Researcher: The surface the binder covers is a mixed one, with helices, strands and loops that put greasy side chains beside charged ones. It belongs to a SnoaL-like domain-containing protein from leotiomyceta, perhaps one domain of it.
Target sequence: MDLRKFYFNYISAINTSTDLTTDLRPYVKEGLIHSHDDKTPMSVDAFVQMIRQSQKDLPGLHFGIDMLVVENDSAKEDTGNIASRIRLSYEPSPGSTQVFFEHCMYHVEEGKIARVWSVLDGAGQKWLEEHYGDKP
The binder is a 65-residue minibinder.
Starting binder sequence: FSTIDELIREAKANPTPDVKEGLRSYIYMMRSGVMSDEELERAVERFDREADAAIREARRRSGAR

The predicted pose of the binder on its target:
């Protein structure tokens, strides 16, 4: 499969969809692993809820692909790895644009994302600390 | 951005396992590296307790599984 085209289409769906559950089902496996413990499966609906919360908290959220590397598995159809640097942009107030980056890794199995690892860059983490006060 | 208390309120307003798990994952994504591991686990434990209680109550009131 063309993992670069797959990933561009996946990101485009996130950026433009008004029905994420329907629009992401072709890209995300039911029971994907995207948890802090690297073991707990989640439903597509749970994965979508996480994205919806991000969109609610970050007005005008847009995902730009800053860097993309793909690796097809030569031995398995529709299997491979994706690594990306995502430029996250949003408007915390009208006329203001904030940008930070997320580093993402994905494992694709059977033509769908089966595992996701991600981390926000230090600027994004620092901004969250300053604005939400959850950390002592 | 939503505080832990605001995320708990969202989980209570929509008391399903999918909403709970999605919001739980969101807490880890947005607060990992910002809170100490101990603080994060306490926050998640509190979130889980409140979300699970809301799910049980919703199931009891509706008679659904």
């Amino acid at each position: 499969m063309d993992l670069r085209k797959f990933y561009f289409n996946y990101i485009s769906a996130i950026n433009t969809s008004t029905d994420l559950t329907t629009d992401l089902r072709p890209y995300v496996k039911e029971g994907l692993i995207h948890s802090h413990d690297d073991k707990t499966p989640m439903s597509v609906d749970a994965f979508v809820q996480m994205i919806r919360q991000s969109q609610k908290d970050l007005p005008g959220l847009h995902f730009g692909i800053d860097m993309l590397v793909v690796e097809n598995d030569s031995a398995k159809e529709d299997t491979g790895n994706i690594a990306s640097r995502i430029r996250l942009s949003y408007e915390p107030s009208p006329g203001s644009t904030q940008v930070f980056f997320e580093h993402c890794m994905y494992h694709v199995e059977e033509g769908k994302i089966a595992r996701v690892w991600s981390v926000l860059d230090g600027a994004g983490q620092k901004w969250l600390e300053e604005h939400y006060g959850d950390k002592p | 951005f939503s505080t832990i208390d605001e995320l708990i309120r969202e989980a209570k307003a929509n008391p399903t396992p999918d909403v709970k798990e999605g919001l739980r994952s969101y807490i880890y994504m947005m607060r990992s590296g910002v809170m100490s591991d101990e603080e994060l686990e306490r926050a998640v434990e509190r979130f889980d307790r409140e979300a699970d209680a809301a799910i049980r109550e919703a199931r009891r009131r509706s008679g659904a599984r």
What holds the two together at the outset?

Modeller: Mostly the binder's second helix, with help from the loop and first helix before it. Binder Phe1 lies against target Asp57, Leu58, Trp127, Leu128 and Tyr132, while binder Tyr26 hydrogen-bonds to target Asp57. Binder Glu10 pairs with target Lys56, and binder Arg31 with target Asp134. Every structure and outcome we discuss is the output of a structure prediction model, not a measurement.

Researcher: The first candidate changes mid-helix 2. Which direction does the predicted affinity for the target move with M29H?

Modeller: Nowhere; it stays put, so the incumbent remains the starting design. Met29 rests on the target's Met50. His29 keeps that contact, adds Ser118 and hydrogen-bonds to target Glu102. Perhaps the polar gain merely offsets the loss of a greasier side chain.

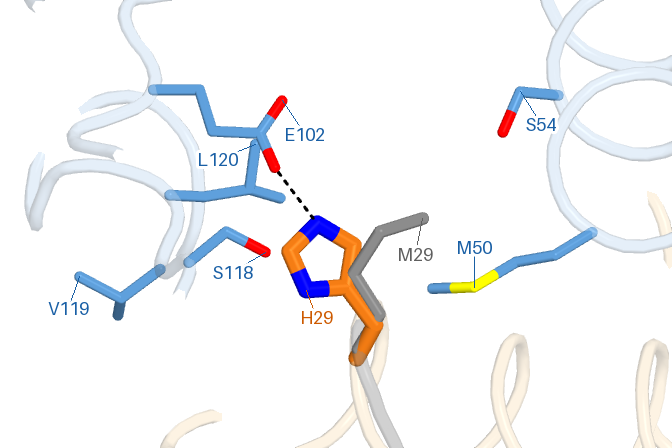
M29H in close-up, with the old side chain gray, the new one orange and target residues, including Met50, Glu102 and Ser118, blue. In every panel, a dashed line is a polar contact in that particular model; the discussion ignores those that don't recur across predictions.

Researcher: Next, two neighbours in helix 2. What's S25E with Y26F likely to do to binding?

Modeller: Likely diminish it, and severely; the incumbent stays. Ser25 only grazes the target's His34, Met42 and Met50, whereas Tyr26 sits on Met50, Gln53 and Ser54 and hydrogen-bonds to Asp57. The model settles on no reliable placement for the variant, so its new contacts can't be read. Phenylalanine has no hydroxyl to keep that hydrogen bond, a plausible part of the loss, but the changes came together.

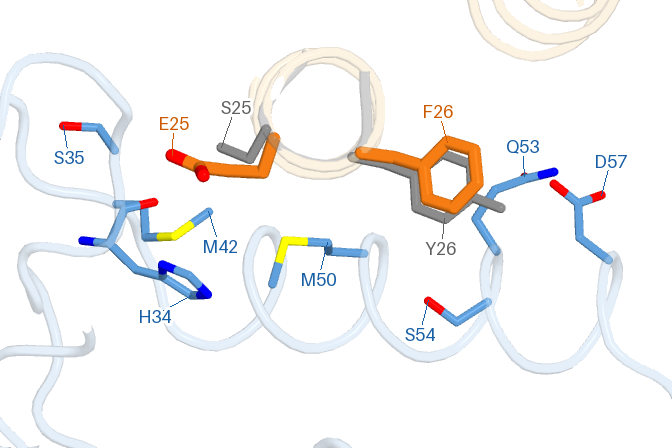
S25E and Y26F laid onto the earlier design's pose, near target Met42, Met50, Gln53 and Asp57.

Researcher: I'd welcome your opinion on whether G22V plus E41L pushes the predicted affinity up or down.

Modeller: Down, by a wide margin, so neither change is kept. Gly22, in helix 2, runs close to the target's Met42, Ala46, Gln49 and Met50; Glu41, in helix 3, just reaches His36. Again the prediction gives no dependable pose. My inference is that valine's added bulk is hard to fit where glycine has no side chain, though E41L may contribute.

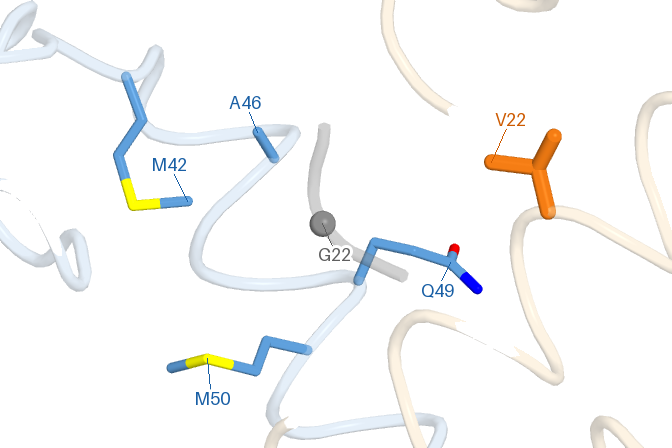
G22V laid onto the earlier design's pose, beside target Met42, Ala46, Gln49 and Met50.

Researcher: Rate F1M with Y26F as a modification to the binder's predicted binding.

Modeller: Harmful, most likely, and strongly so; the incumbent holds. In the N-terminal loop, Phe1 covers a largely greasy patch around target Trp127 and Leu128, and methionine is greasy too. Tyr26 again gives up its hydroxyl, and with it the means to hydrogen-bond to target Asp57. That loss is the likelier culprit, but this pair can't prove it, and no trustworthy pose shows what replaces the old contacts.

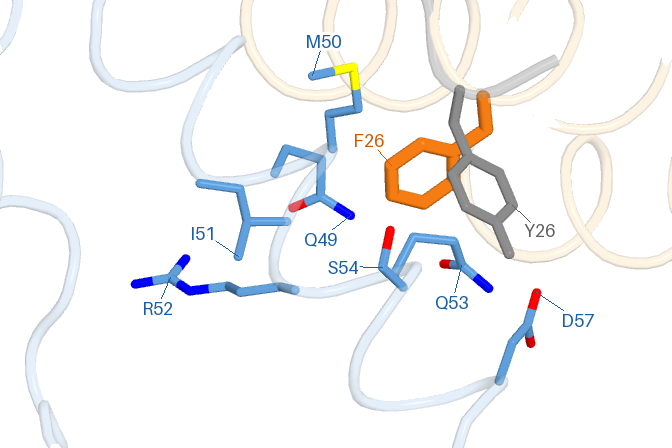
Y26F laid onto the earlier design's pose, with target Met50, Gln53, Ser54 and Asp57.

Researcher: Which direction does predicted affinity move with F1R, Y28L and S32L together?

Modeller: Downward, a long way, and the incumbent is unchanged. Phe1 loses its aromatic ring for a charge beside target Leu58, Trp127 and Leu128. In helix 2, Tyr28 had packed against and hydrogen-bonded to target His36, and Ser32's backbone had hydrogen-bonded to Gln125. With no firm pose, the blame can't be divided; a charge placed on a greasy patch is one reasonable suspect.

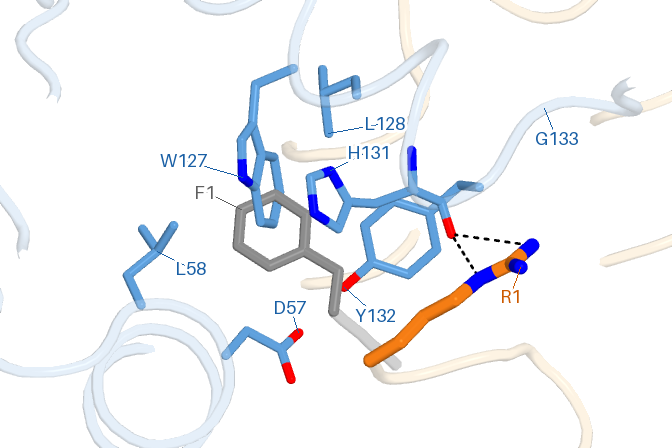
F1R in close-up, with target Asp57, Leu58, Trp127, Leu128 and Tyr132.

Researcher: What's the set I4V, G22L and Y28F likely to do to binding?

Modeller: Likely diminish it, again heavily; nothing carries forward. Ile4, in helix 1, only brushes target Asp134, and I4V is a mild trim. Y28F removes the hydroxyl near target His36. G22L puts a large side chain where glycine nears target Ala46 and Gln49, and crowding there is my tentative reading. The placement is too uncertain to show which change matters most.

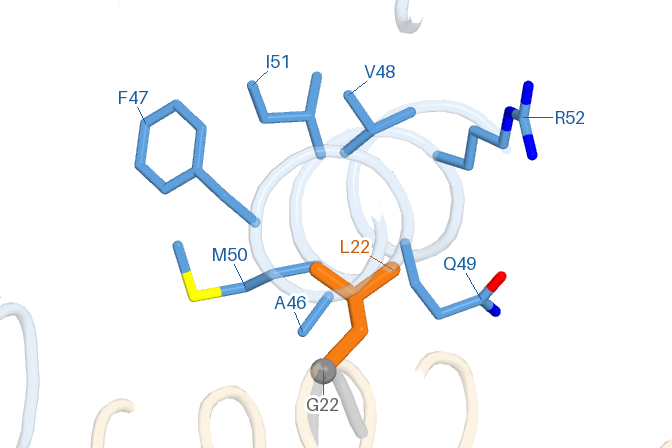
G22L laid onto the earlier design's pose, near target Ala46, Gln49 and Met50.

Researcher: I'd welcome your opinion on L7H with G33Q: does the pair push predicted affinity up or down?

Modeller: Neither direction, it seems, and the incumbent stays. In helix 1, His7 still rests on the target's Gln53, as Leu7 did. In helix 2, Gln33 gains a hydrogen bond to target Gln125, where Gly33 had hardly reached it. Elsewhere, Phe1 picks up target His131, but Tyr28's hydrogen bond to His36 and Val34's contact with Gln125 disappear. Gains and losses may simply cancel.

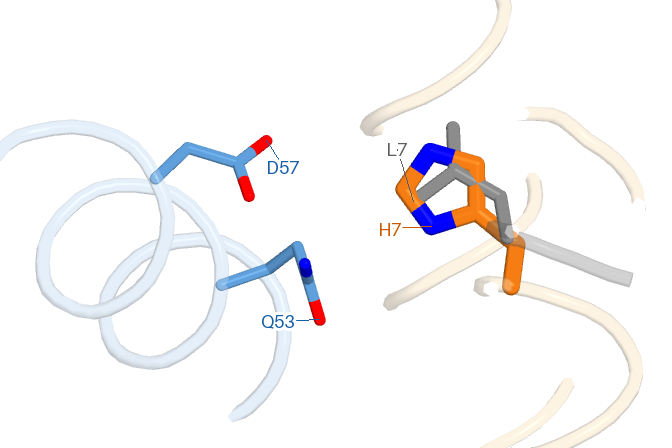
L7H in close-up, with target Gln53 and Asp57.

Researcher: Rate F1M, S25A and M29H, taken together, for predicted binding.

Modeller: Beneficial, most likely; this candidate becomes the incumbent, and all three changes carry forward. Met1 keeps target Asp57, Leu128 and Tyr132 but drops Leu58 and Trp127. Ala25 now sits against Met50, and His29 touches Met50 and Ser118 while hydrogen-bonding to Glu102. M29H alone was neutral, so the gain seems to need F1M, S25A or the combination. Small, nonpolar alanine plausibly suits the spot by Met50.

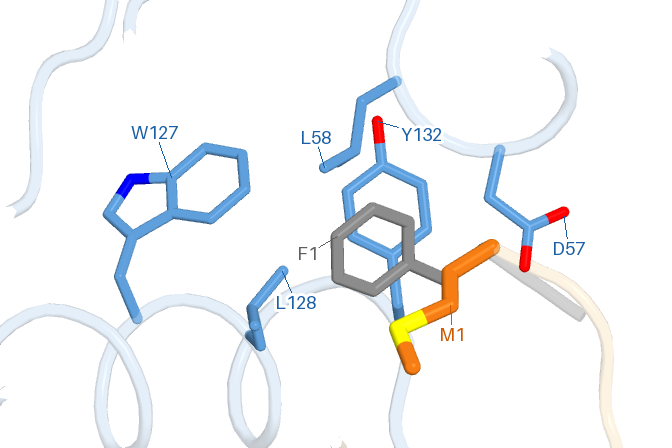
F1M in close-up, with target Asp57, Leu58, Trp127, Leu128 and Tyr132.

Researcher: On that new background, which direction does predicted affinity move with G22Q alone?

Modeller: Downward, sharply, so Gly22 stays. It lies just by the target's Ala46, Gln49 and Met50. No reliable pose emerges for the glutamine version, but here the change stands alone. Since valine and leucine also appeared in failing sets, size looks like a better explanation than polarity.

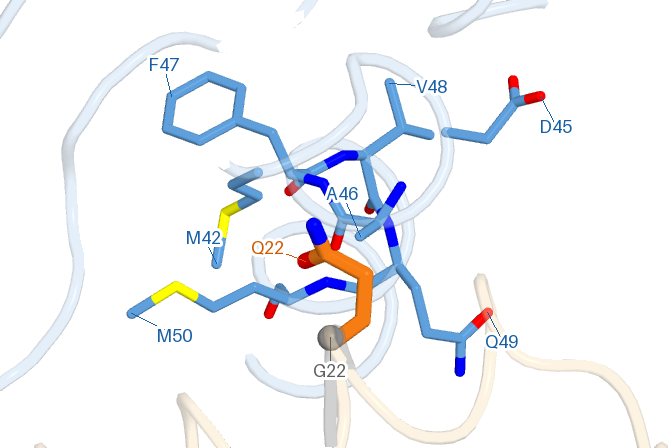
G22Q laid onto the earlier design's pose, near target Ala46, Gln49 and Met50.

Researcher: What's R24Q with S32P likely to do to binding?

Modeller: Likely diminish it, clearly though not drastically; the incumbent stands. Both sites are in helix 2, where Arg24 skims target His36 and Ser32 skims Gln125; the replacements hold neither. Farther off, Met1 loses Leu128, Thr3 loses Asp134, and Ile4's backbone loses its hydrogen bond to Asp134. Proline commonly disrupts helices, which could shift the binder, but R24Q isn't separated from it.

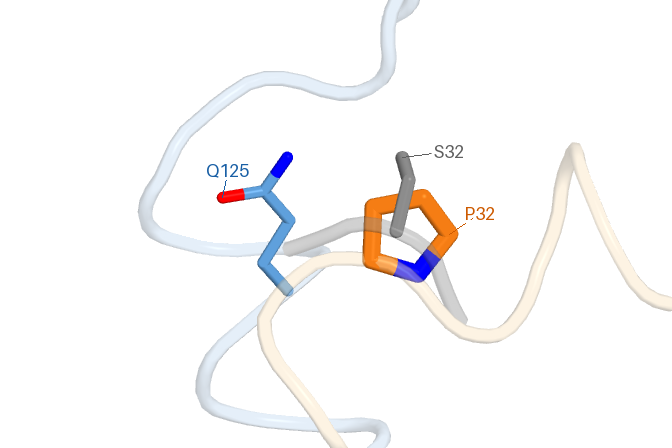
S32P in close-up, with target Gln125.

Researcher: I'd welcome your opinion on whether R31Y, by itself, pushes predicted affinity up or down.

Modeller: Up; it's the new incumbent, now carrying Tyr31. The contacts don't explain why. Arg31, in helix 2, had a salt bridge with the target's Asp134, and Tyr31 shows no lasting contact in its place. His29 gains target Val119, while Met1 loses Asp57. The salt bridge, at least, appears dispensable.

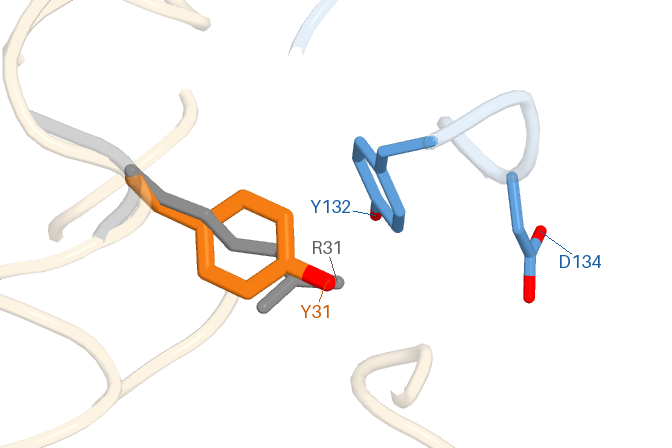
R31Y in close-up, with target Tyr132 and Asp134.

Researcher: Rate S2A, E21Q and Y31F as a joint modification to predicted binding.

Modeller: Harmful, most likely, by a plain margin; all three are dropped. In the loop, Ser2 hydrogen-bonds to target Gln53 and Asp57, and its backbone also bonds to Asp57. Ala2 merely grazes both. In helix 2, Gln21 gains a hydrogen bond to the backbone of target Pro41 and settles on Met42 and Ala46, while residue 31 makes no steady contact either way. Losing Ser2's polar side chain fits the decline, but isn't isolated.

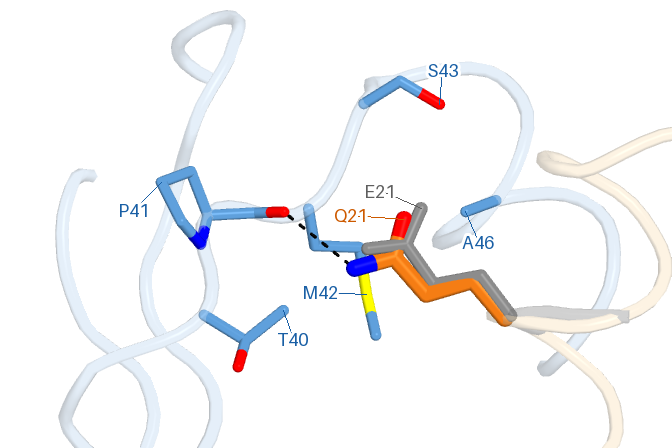
E21Q in close-up, with target Thr40, Pro41, Met42 and Ala46.

Researcher: Which direction does predicted affinity move with Y26L alone?

Modeller: Downward, and far, so Tyr26 remains. In the incumbent it lies on target Gln53, Ser54 and Asp57 and hydrogen-bonds to Asp57. Leucine can fill some space but has no hydroxyl for that bond, which likely matters here. It also lacks the ring, and without a dependable pose the two losses can't be weighed separately.

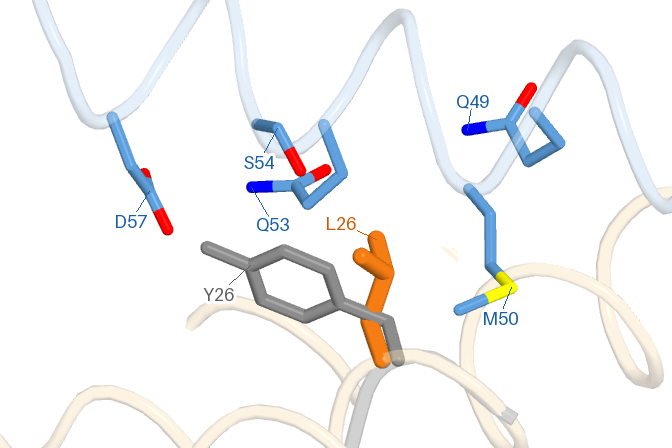
Y26L laid onto the earlier design's pose, with target Gln53, Ser54 and Asp57.

Researcher: Now the alanine at 25. What's A25F likely to do to binding?

Modeller: Likely diminish it, by a large amount, and the alanine is retained. Yet Phe25 touches more of the target: His34 and Ser35 join Met42 and Met50. Tyr26 also gains Met50, while His29 loses it. I infer that the large ring disturbs a close fit, so added contact isn't the same as better predicted binding.

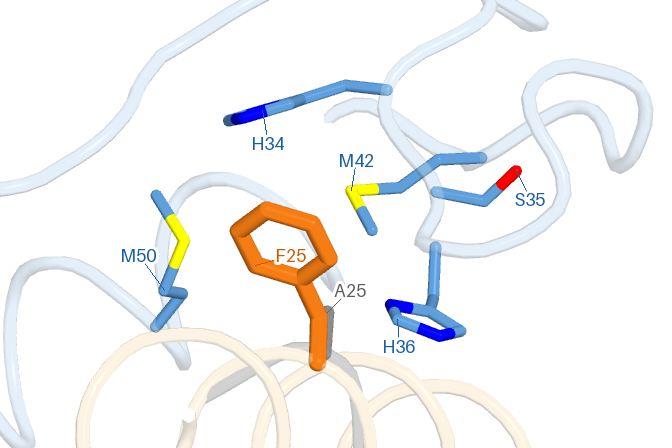
A25F in close-up, with target His34, Ser35, Met42 and Met50.

Researcher: I'd welcome your opinion on L23V with Y31K: up or down for predicted affinity?

Modeller: Down, plainly, and the incumbent stays. In helix 2, Leu23 covers target Gln49 and Gln53; the shorter Val23 keeps only Gln49, a likely weakness. Lys31 does form a salt bridge with target Asp134, and Met1 regains Asp57, but His29 loses Val119. The new salt bridge doesn't rescue the pair.

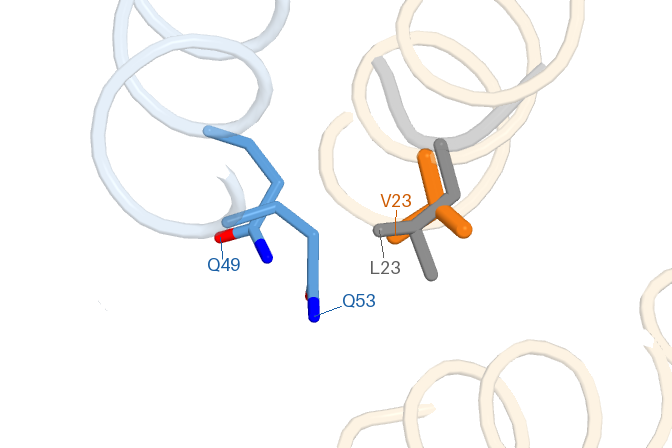
L23V in close-up, with target Gln49 and Gln53.

Researcher: Rate the trio S2Q, I4V and R24L for predicted binding.

Modeller: Harmful, most likely, to a clear degree; none is kept. Gln2 hydrogen-bonds to target Gln53 and touches Asp57, but Ser2's hydrogen bonds to Asp57 are gone. Val4's backbone gains one to Tyr132, Met1's backbone bonds with those of His131 and Gly133, and Val34 gains Leu128. Against that, Leu24 loses Arg24's faint touch on His36, and Leu23 loses Gln49. The contacts are too mixed to settle the cause.

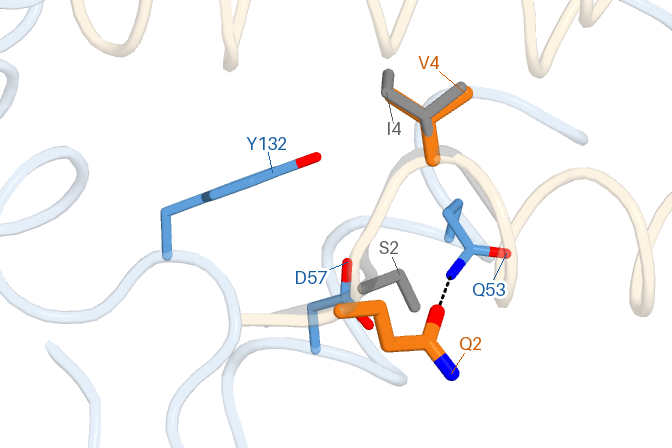
S2Q and I4V in close-up, with target Gln53, Asp57 and Tyr132.

Researcher: Which direction does predicted affinity move with Y28A, V34G and R46V?

Modeller: Downward, steeply; the incumbent is untouched. In helix 2, Tyr28 packs against and hydrogen-bonds to target His36, and Val34 lies on Glu129. Arg46, in helix 3, has no steady contact to lose. Alanine and glycine strip away most of the side chain at two contact points, a fair suspicion, but the pose is unreliable and the changes are inseparable.

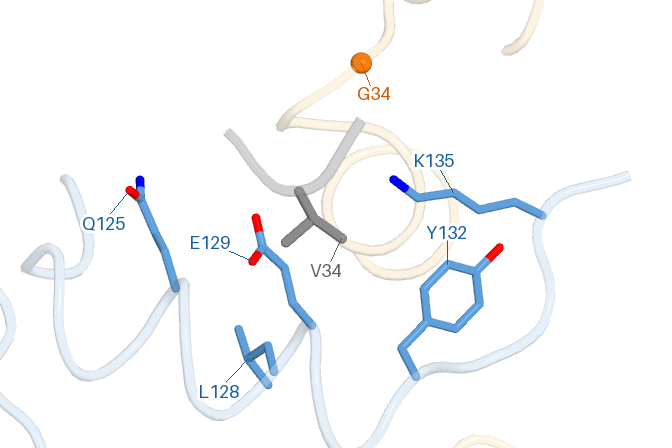
V34G laid onto the earlier design's pose, near target Gln125, Leu128 and Glu129.

Researcher: What's the helix 2 set Y28F, Y31H and S32T likely to do to binding?

Modeller: Likely diminish it, very markedly, so all three are set aside. Phe28 still packs on target His36 but loses the hydrogen bond. Ser32's backbone hydrogen bond to target Gln125 also goes, and His31, like Tyr31, finds no steady partner. Those losses look too modest to explain so large a fall.

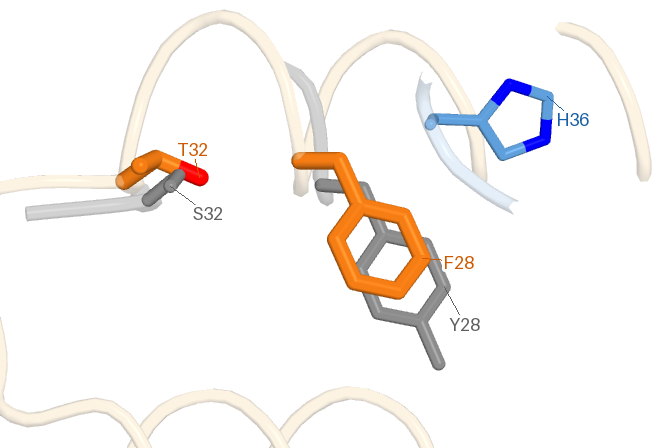
Y28F and S32T in close-up, with target His36.

Researcher: I'd welcome your opinion on E21Q with Y28R: up or down for predicted affinity?

Modeller: Up, and the pair joins the incumbent. Gln21 hydrogen-bonds to target Asp37 and to the backbone of Thr40 and Pro41, while resting on Met42 and Ala46. Arg28 still packs on His36 without Tyr28's hydrogen bond; His29 now supplies one. Arg24 gains a salt bridge with Asp37, and Asp18 gains Ala46. Replacing an acid with a neutral side chain near Asp37 plausibly helps, though the two changes aren't separated.

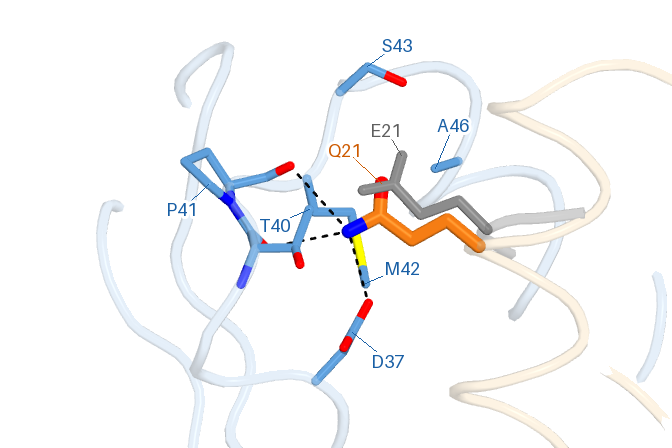
E21Q in close-up, with target Asp37, Thr40, Pro41, Met42 and Ala46.

Researcher: So which design finishes best, and what does it contain?

Modeller: The last incumbent, predicted to be far better than the start. It carries F1M, E21Q, S25A, Y28R, M29H and R31Y.
Final binder sequence: MSTIDELIREAKANPTPDVKQGLRAYIRHMYSGVMSDEELERAVERFDREADAAIREARRRSGAR

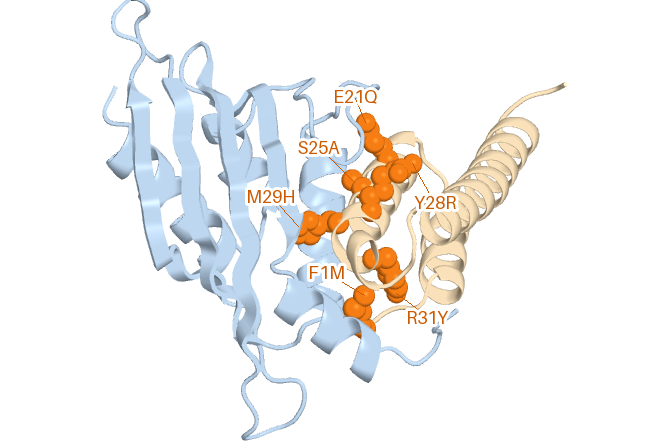
The whole final complex, with the target pale blue, the binder pale orange and the side chains that differ from the start shown as orange spheres.

Researcher: What does this target want from a binder?

Modeller: The predictions favor a closely fitted second helix. Keep glycine at 22: every larger replacement fell far, including glutamine alone. Keep position 25 small; alanine sits in the best design, and phenylalanine alone was very costly. Keep tyrosine at 26, facing target Gln53, Ser54 and Asp57. Leucine alone failed there, and phenylalanine failed in both its sets.

Around these, leucine at 23 spans target Gln49 and Gln53, and serine at 2 offers polar contacts to Gln53 and Asp57, though their replacements were tested only in company. At position 1, greasy methionine is compatible with the best design, while arginine appeared in a failing set. Glutamine at 21 and arginine at 28 succeeded together beside target Asp37 and His36. Histidine at 29 is well supported by contacts, but neutral when tried alone.

Avoid bulk at 22 and 25, and be wary of changing serine 32, since every set that did so fell. Don't chase charge pairing with target Asp134 from position 31: tyrosine beat arginine there, and lysine's salt bridge didn't save its set. Glu10 with target Lys56, and Asp18 with target Ser43, persist in the final model, but neither was varied, so their importance remains open.